User: How does a small protein grip a surface where greasy side chains lie among charged ones? The target is a 4'-phosphopantetheinyl transferase superfamily protein from Flavobacterium sp., and the binder is a 71-residue minibinder.

Target sequence: MIGNDVVDLALAARESTISRKGFLDKLFILEEQLFIKTSEDKTLTIWTMWSQKEAVYKILRQKGATRGFYPKKIECISIEKVRYQNEVYYTKTIKEGTCLHTLAVTKKADFKNCISLPCSAPLIYNREIPFFNDNGKLAPATKSHHGELEFIFFLKNLSNFQPAF

Starting binder: QESYDDFADSSGSARARFDLGLAIARALARNKIGDDKARRIMREALRSPDPESMARYFLKQIRSGKFSADQ

A model of the two together, with the target as the first chain:
Amino acid sequence: MIGNDVVDLALAARESTISRKGFLDKLFILEEQLFIKTSEDKTLTIWTMWSQKEAVYKILRQKGATRGFYPKKIECISIEKVRYQNEVYYTKTIKEGTCLHTLAVTKKADFKNCISLPCSAPLIYNREIPFFNDNGKLAPATKSHHGELEFIFFLKNLSNFQPAF
Amino acid sequence: QESYDDFADSSGSARARFDLGLAIARALARNKIGDDKARRIMREALRSPDPESMARYFLKQIRSGKFSADQ
Repeated sequence: MIGNDVVDLALAARESTISRKGFLDKLFILEEQLFIKTSEDKTLTIWTMWSQKEAVYKILRQKGATRGFYPKKIECISIEKVRYQNEVYYTKTIKEGTCLHTLAVTKKADFKNCISLPCSAPLIYNREIPFFNDNGKLAPATKSHHGELEFIFFLKNLSNFQPAF
Repeated sequence: QESYDDFADSSGSARARFDLGLAIARALARNKIGDDKARRIMREALRSPDPESMARYFLKQIRSGKFSADQ
């Protein structure tokens, strides 16, 4: 399974929503908030951890989780690890200028099988879950956009993958 | 198409600070350390000249129960 999230940090800064009272309480558990509040760059830490949660949420949806808002149940435990219901998911986060992008996979070894697609890539949606037709083989895909930024990936060679049709 | 290459954090220190900082915060919460003391511990650990060594020291102290009386 695969998920991603992109944040345009310049656009996010103009929105100012992270400074509002109760914002952290809605998204982060107390230990996450303690870490955020004591970090050197609180804004970058918030968006990094948020993008980890959003990327993993997309994996949970691919696995059959109900659409919903439960970021506090999706716990950041390190820059590369996120926990949900005693299962660990793996993330990689890249920052280039104002672009923050997190890619998430179910197994750490899957990162080498994540393939970038151009923005025009046709995706097949089944029950709101994106897939990519890789030469007649459906593969799980993920798409995220924010401002002018857009990233599309698919997970190649999933012999254990079974689409929820 | 390109495979997603690991754009690793170009500073291994920045990754280590993130992971150690989050580990300390989680340990402090599990040991019910009060918010004001917890913030001081985090700041002292992460702003030291050698934050990785300081963070490991604080983790050892928290896990040994030295800070539990500050609840």

Advisor: It has to cover nonpolar groups while leaving polar ones access to a partner or to water. Every structure and outcome here comes from computation, with no affinity measured.

User: Binder Y4, in the opening loop, touches target K92, I94, L103 and F153. D19, in helix 1, meets target S78 and hydrogen-bonds to the I79 backbone. What happens to binding with Y4L and D19N?

Advisor: Binding probably improves, so this mutant becomes the working design. L4 retains only target L103 and F153, and binder R26 loses a salt bridge to target E75. N19 keeps the aspartate's contacts and adds a hydrogen bond to target E80. A neutral amide plausibly suits that acidic neighbour better, though either mutation could be responsible.

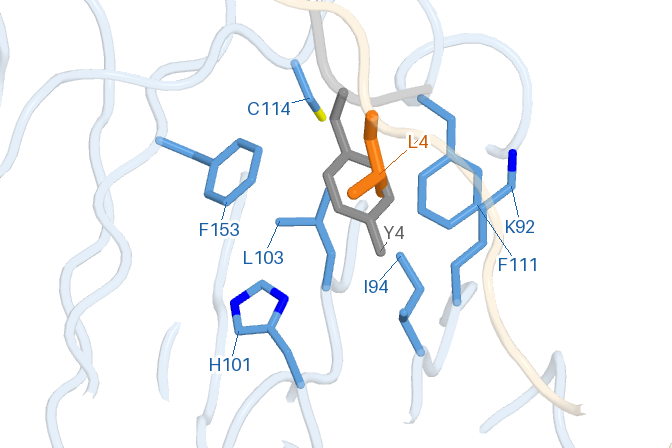
Y4L is shown near target K92, I94, L103 and F153, with the old side chain gray, the new one orange and target residues blue. These views use one predicted model apiece and draw its polar contacts as dashes; some don't hold up in repeat predictions, and the text doesn't count them.

User: Binder A29 in helix 1 touches target E31, while L46 in helix 2 has no lasting contact. How would A29V with L46R change the interaction?

Advisor: It would strengthen it, by prediction, and both mutations carry forward. V29 reaches target L30 as well as E31. R46 hydrogen-bonds to the target's T38 backbone and lies against S39 and E40. Both may help by extending the contact surface.

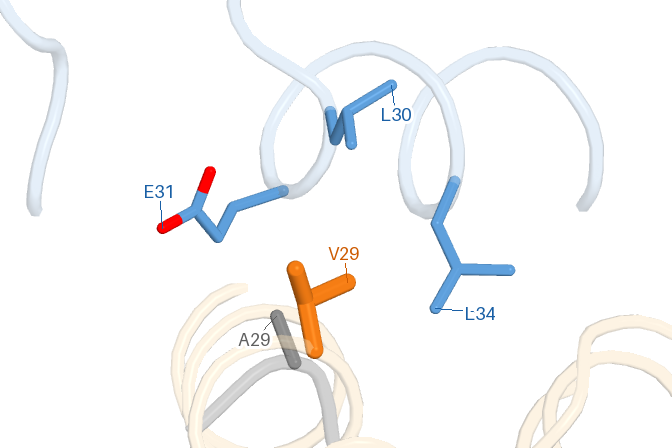
A29V is shown with target L30, E31 and L34.

User: Binder A25 sits in helix 1 against target L34 and F35, and R46 holds the target's T38 backbone. Should I expect A25R with R46A to leave binding intact, or change it?

Advisor: Expect a large change for the worse. The binder adopts a different pose, where R25 forms a salt bridge with target E54, touches Y57 and hydrogen-bonds to the G68 backbone. A46 has no stable partner. Arginine probably fits poorly in alanine's small nonpolar space, but losing R46 may also matter.

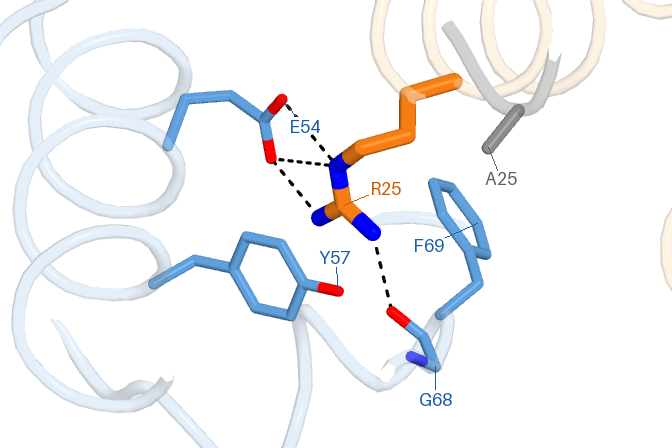
A25R is shown with target E54, Y57, G68 and F69, with the old binder overlaid on the new pose.

User: Binder L4 touches target L103 and F153, and F18 in helix 1 lies against target F35, M49, S78 and I79. Is binding gained or reduced with L4K and F18H?

Advisor: Greatly reduced, in the prediction, and the mutant cannot be placed reliably. Both mutations make a hydrophobic side chain more polar, which plausibly weakens the grip on these mostly greasy patches.

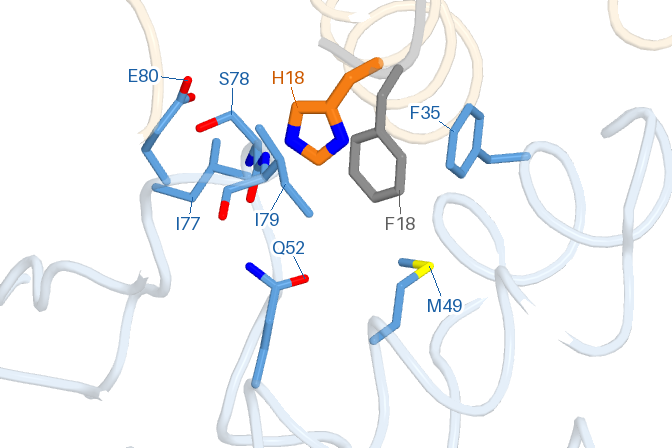
F18H is overlaid on the earlier pose, near target F35, M49, S78 and I79.

User: At the binder's tip, Q1 grazes target I115 and S116, and E2 has no regular partner. What's the verdict on Q1N with E2F?

Advisor: Favourable: predicted binding improves, and this becomes the working design. N1 makes no lasting contact, F2 only brushes target E96, and binder V29 now reaches target L34. Such small differences don't clearly explain the gain.

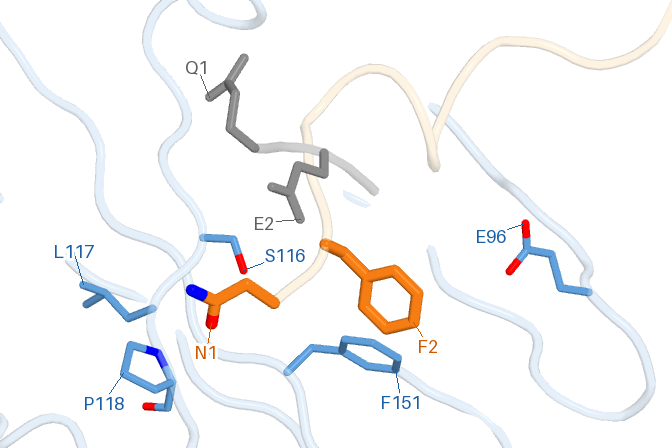
E2F and Q1N are shown near target E96, S116, L117 and P118, with the old binder overlaid on the new pose.

User: Binder F18 rests on target F35, M49, S78 and I79, while E52 in helix 3 is off the interface. Any binding penalty from F18Y with E52R?

Advisor: None is predicted, and no bonus either, so the working design stays. Y18 keeps target F35 and I79, R52 finds no partner, and binder R26 gains a hydrogen bond to the target's I77 backbone. Keeping a six-membered aromatic ring may be enough here.

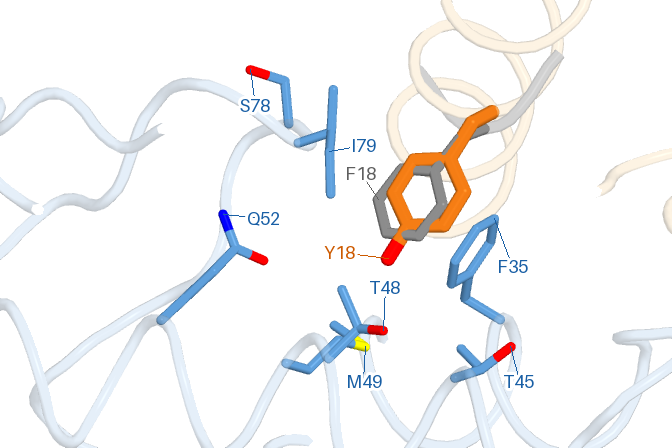
F18Y is shown with target F35, M49, S78 and I79.

User: What happens if F18Y, at that same patch, comes with Y57D? The binder's Y57 is in helix 3, with no persistent target contact.

Advisor: Binding probably deteriorates sharply. Y18 touches target F35, T48, S78 and I79 and hydrogen-bonds to Q52, but binder V29 and A38 lose target L34. D57 has no partner. Since F18Y appears tolerable alongside E52R, suspicion falls on Y57D, which might disturb the binder's own helical packing.

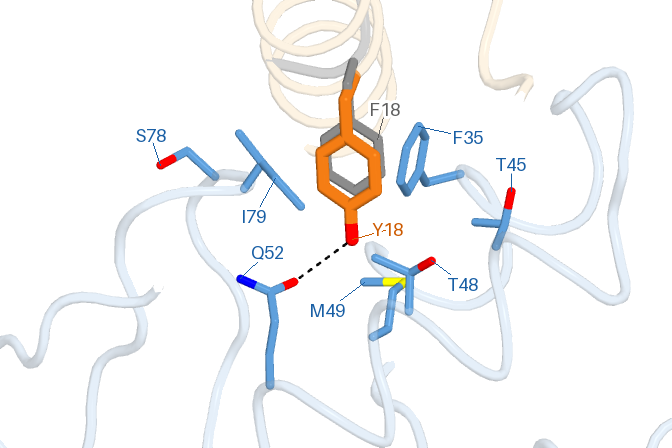
F18Y is shown with target F35, T48, Q52, S78 and I79.

User: How would F18Y change the interaction alongside A69P? Binder A69 lies in the closing loop, off the interface.

Advisor: It would weaken it, according to the model. Y18 keeps target F35 and I79, and P69 makes no stable contact. In helix 2, binder A38 loses target L34 and R39 loses target T38. Proline may act indirectly by restricting the backbone, but the contacts don't establish the cause.

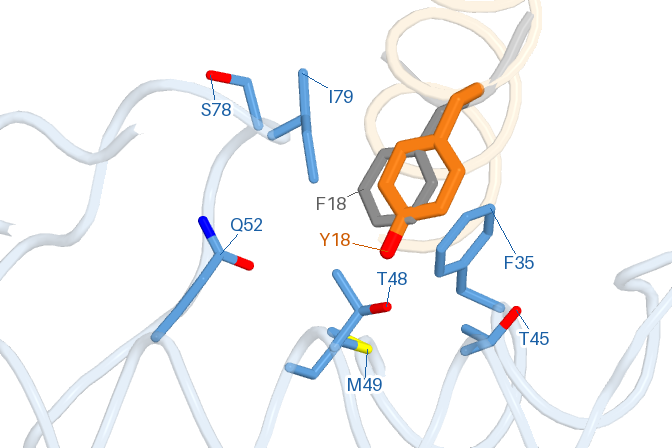
F18Y is shown among target F35, T45, M49 and I79.

User: Binder D5 in the opening loop has no steady partner, and L28 in helix 1 touches target L34. Should I expect D5E with L28F to leave binding intact?

Advisor: Expect a change for the worse. E5 stays unengaged and F28 still meets only target L34. Binder D35 gains a salt bridge to target K37, but L22 loses target M49 and R39 loses target T38. The bulkier ring may nudge the helices out of position.

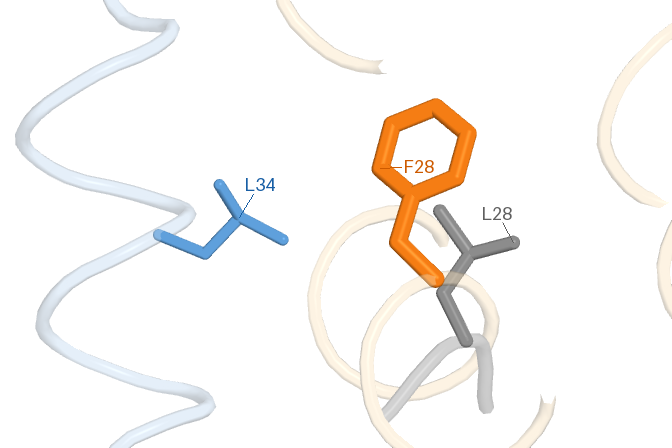
L28F is shown beside target L34.

User: Binder A8 in the opening loop skims target T93 and I94. R15 in helix 1 touches target I79 and forms a salt bridge with E80. Is binding gained or reduced with A8N and R15K?

Advisor: Neither; predicted binding is about the same, and the working design stands. N8 brushes target I94. K15 preserves the I79 contact and the E80 salt bridge, although binder N19 loses its hydrogen bond to E80. Another long, positive side chain seems able to do arginine's job.

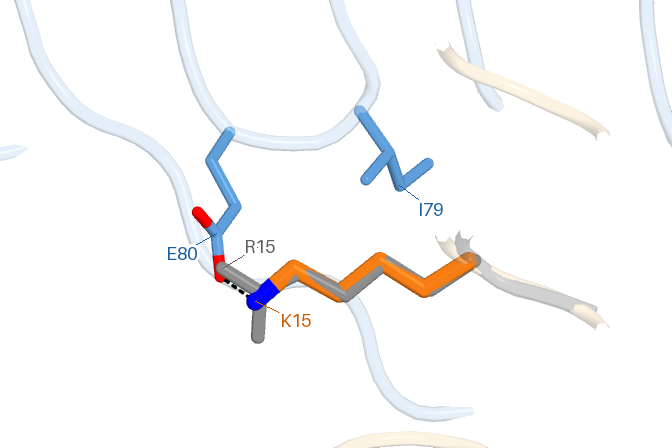
R15K is shown with target I79 and E80.

User: What's the verdict on R15H, at that same salt bridge, together with D9E? Binder D9 only grazes target K92.

Advisor: Unfavourable, with weaker predicted binding. H15 keeps target I79 but loses the salt bridge, and E9 has no lasting contact. The pose shifts, and binder V29 and A38 leave target L34. Histidine is shorter and mostly uncharged, so it probably serves target E80 less well than arginine or lysine.

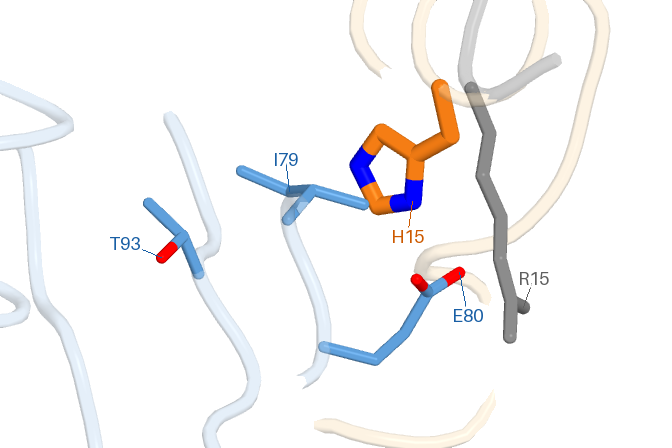
R15H is shown with target I79, E80 and T93.

User: Binder A25 faces target L34 and F35, and V29 meets target L30, E31 and L34. Any binding penalty from A25M with V29Y?

Advisor: Yes, a heavy predicted penalty, with no dependable pose. Enlarging side chains one turn apart probably crowds the target's helix. Together with the A25R mutant, this suggests limited room at position 25, though neither mutant isolates it.

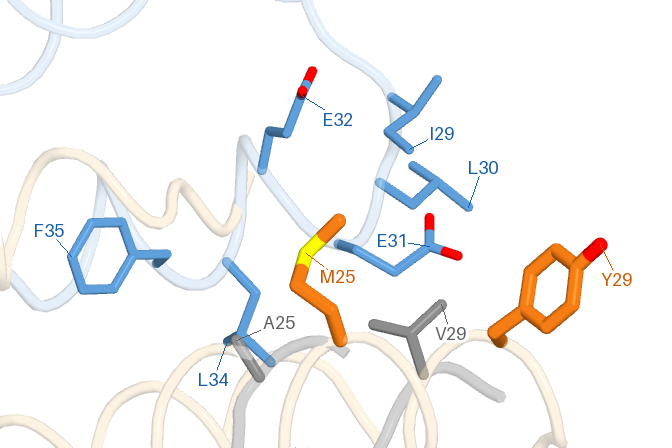
V29Y and A25M are overlaid on the earlier pose, near target L30, E31, L34 and F35.

User: Binder L4 has no stable contact in the current working design, while F18 covers target F35, M49, S78 and I79. What happens with L4M and F18R?

Advisor: Binding probably deteriorates severely, and no convincing complex emerges. F18R is the likelier cause, since it puts a charge into a largely nonpolar patch, whereas L4M is a mild change away from the main contacts.

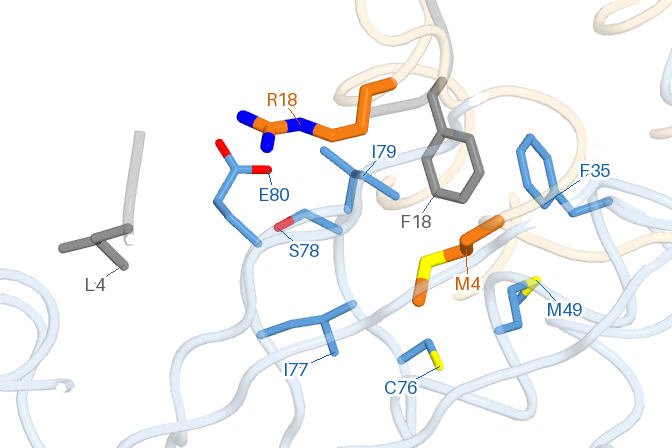
F18R and L4M are overlaid on the earlier pose, with target F35, M49, S78 and I79 drawn.

User: Binder L22 in helix 1 contacts target F35, M49, C76 and I77. M42 in helix 2 contacts target L34, F35 and T38. How would L22V with M42P change the interaction?

Advisor: It would weaken it greatly in the model, leaving the binder's placement uncertain. Valine has less reach than leucine, and proline tends to break helices. Either could undo the packing around target F35.

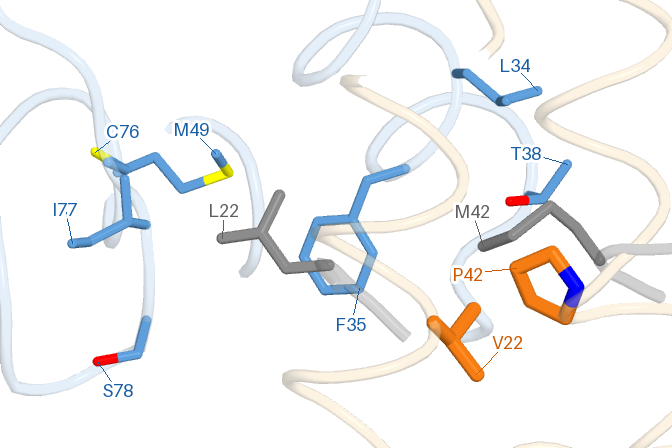
L22V and M42P are overlaid on the earlier pose, near target L34, F35, T38, M49 and I77.

User: In the binder's opening loop, F2 brushes target E96 and D6 now has no regular partner. Should I expect F2L with D6Y to change binding?

Advisor: Expect it to stay about level, so neither mutation is kept. Neither L2 nor Y6 settles against the target, which suggests these positions contribute little directly.

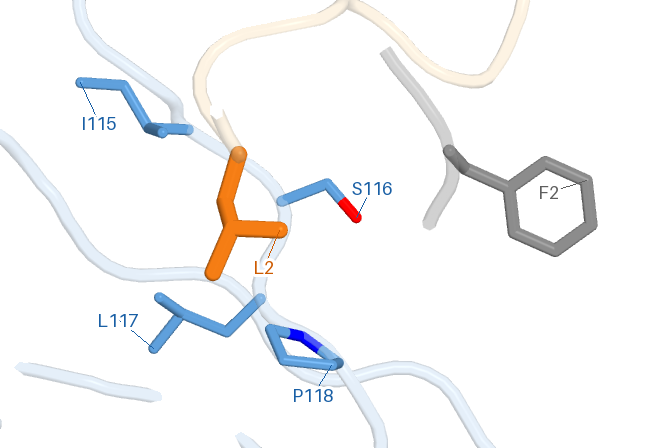
F2L is shown near target I115, S116, L117 and P118, with the old binder overlaid on the new pose.

User: Binder R15 pairs with target E80 and touches I79, and F18 lies over the patch around target F35 and M49. Is binding gained or reduced with R15G and F18G?

Advisor: Sharply reduced, as predicted here. G15 loses its contacts, G18 only skims target F35, and binder A25 and V29 lose target F35 and L34, respectively. Removing both the salt bridge and the ring probably costs much of the grip, and glycines may also loosen helix 1.

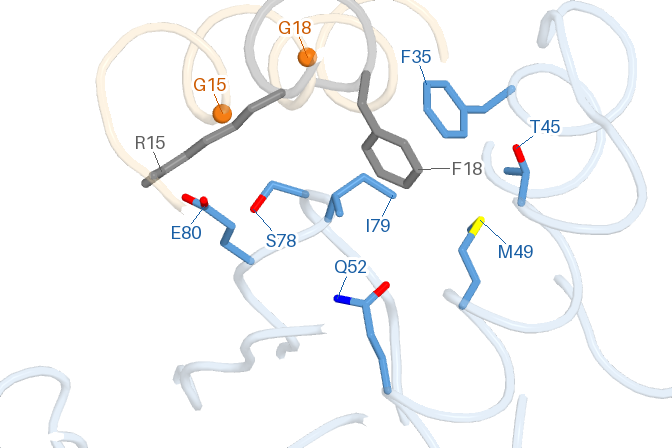
F18G and R15G are shown with target F35, M49, I79 and E80.

User: Binder D6 is unengaged, and F18 meets target F35, M49, S78 and I79. What's the verdict on D6E with F18M?

Advisor: Unfavourable, with much weaker predicted binding and no trustworthy pose. Position 6 accepts tyrosine in another mutant, so F18M is the likelier cause. Methionine is greasy but flexible, and this patch may need a broad, rigid ring.

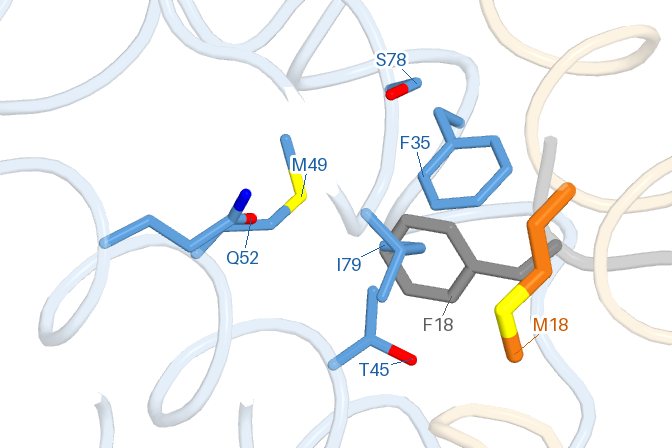
F18M is shown with target F35, M49, S78 and I79.

User: Which design comes out best overall, and what does this target want?

Advisor: The working design carrying Q1N, E2F, Y4L, D19N, A29V and L46R is predicted to bind far better than the start, with a confidently modelled interface.

Final binder: NFSLDDFADSSGSARARFNLGLAIARALVRNKIGDDKARRIMREARRSPDPESMARYFLKQIRSGKFSADQ

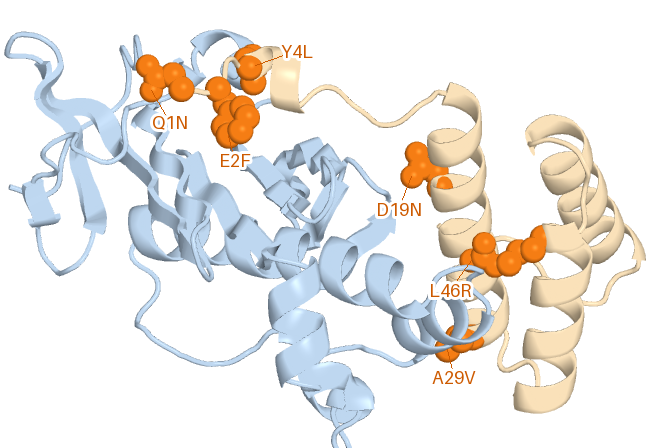
The whole final complex is shown with the target pale blue, the binder pale orange and side chains that differ from the start as orange spheres.

The predictions favour a hydrophobic centre over target L34, F35 and M49, supplied by binder F18, L22, A25, L28, V29 and M42. Position 18 appears to need a six-membered aromatic ring, with phenylalanine retained and tyrosine tolerated in one pairing. Small alanine suits position 25, and modest valine suits 29.

At the edges, they favour arginine or lysine at binder position 15 for target E80, a neutral amide at 19 beside the target's I79 backbone, and arginine at 46 for the target's T38 backbone. Binder R26 and R30 add salt bridges to target E75 and E31, though neither position is varied.

They argue against charge or lost ring packing at 18, extra bulk along 25, 28 and 29, and proline or glycine in the contacting helices. Positions off the interface, such as binder Y57, also deserve care. Because every mutant carries paired mutations, these single-position preferences remain inferences.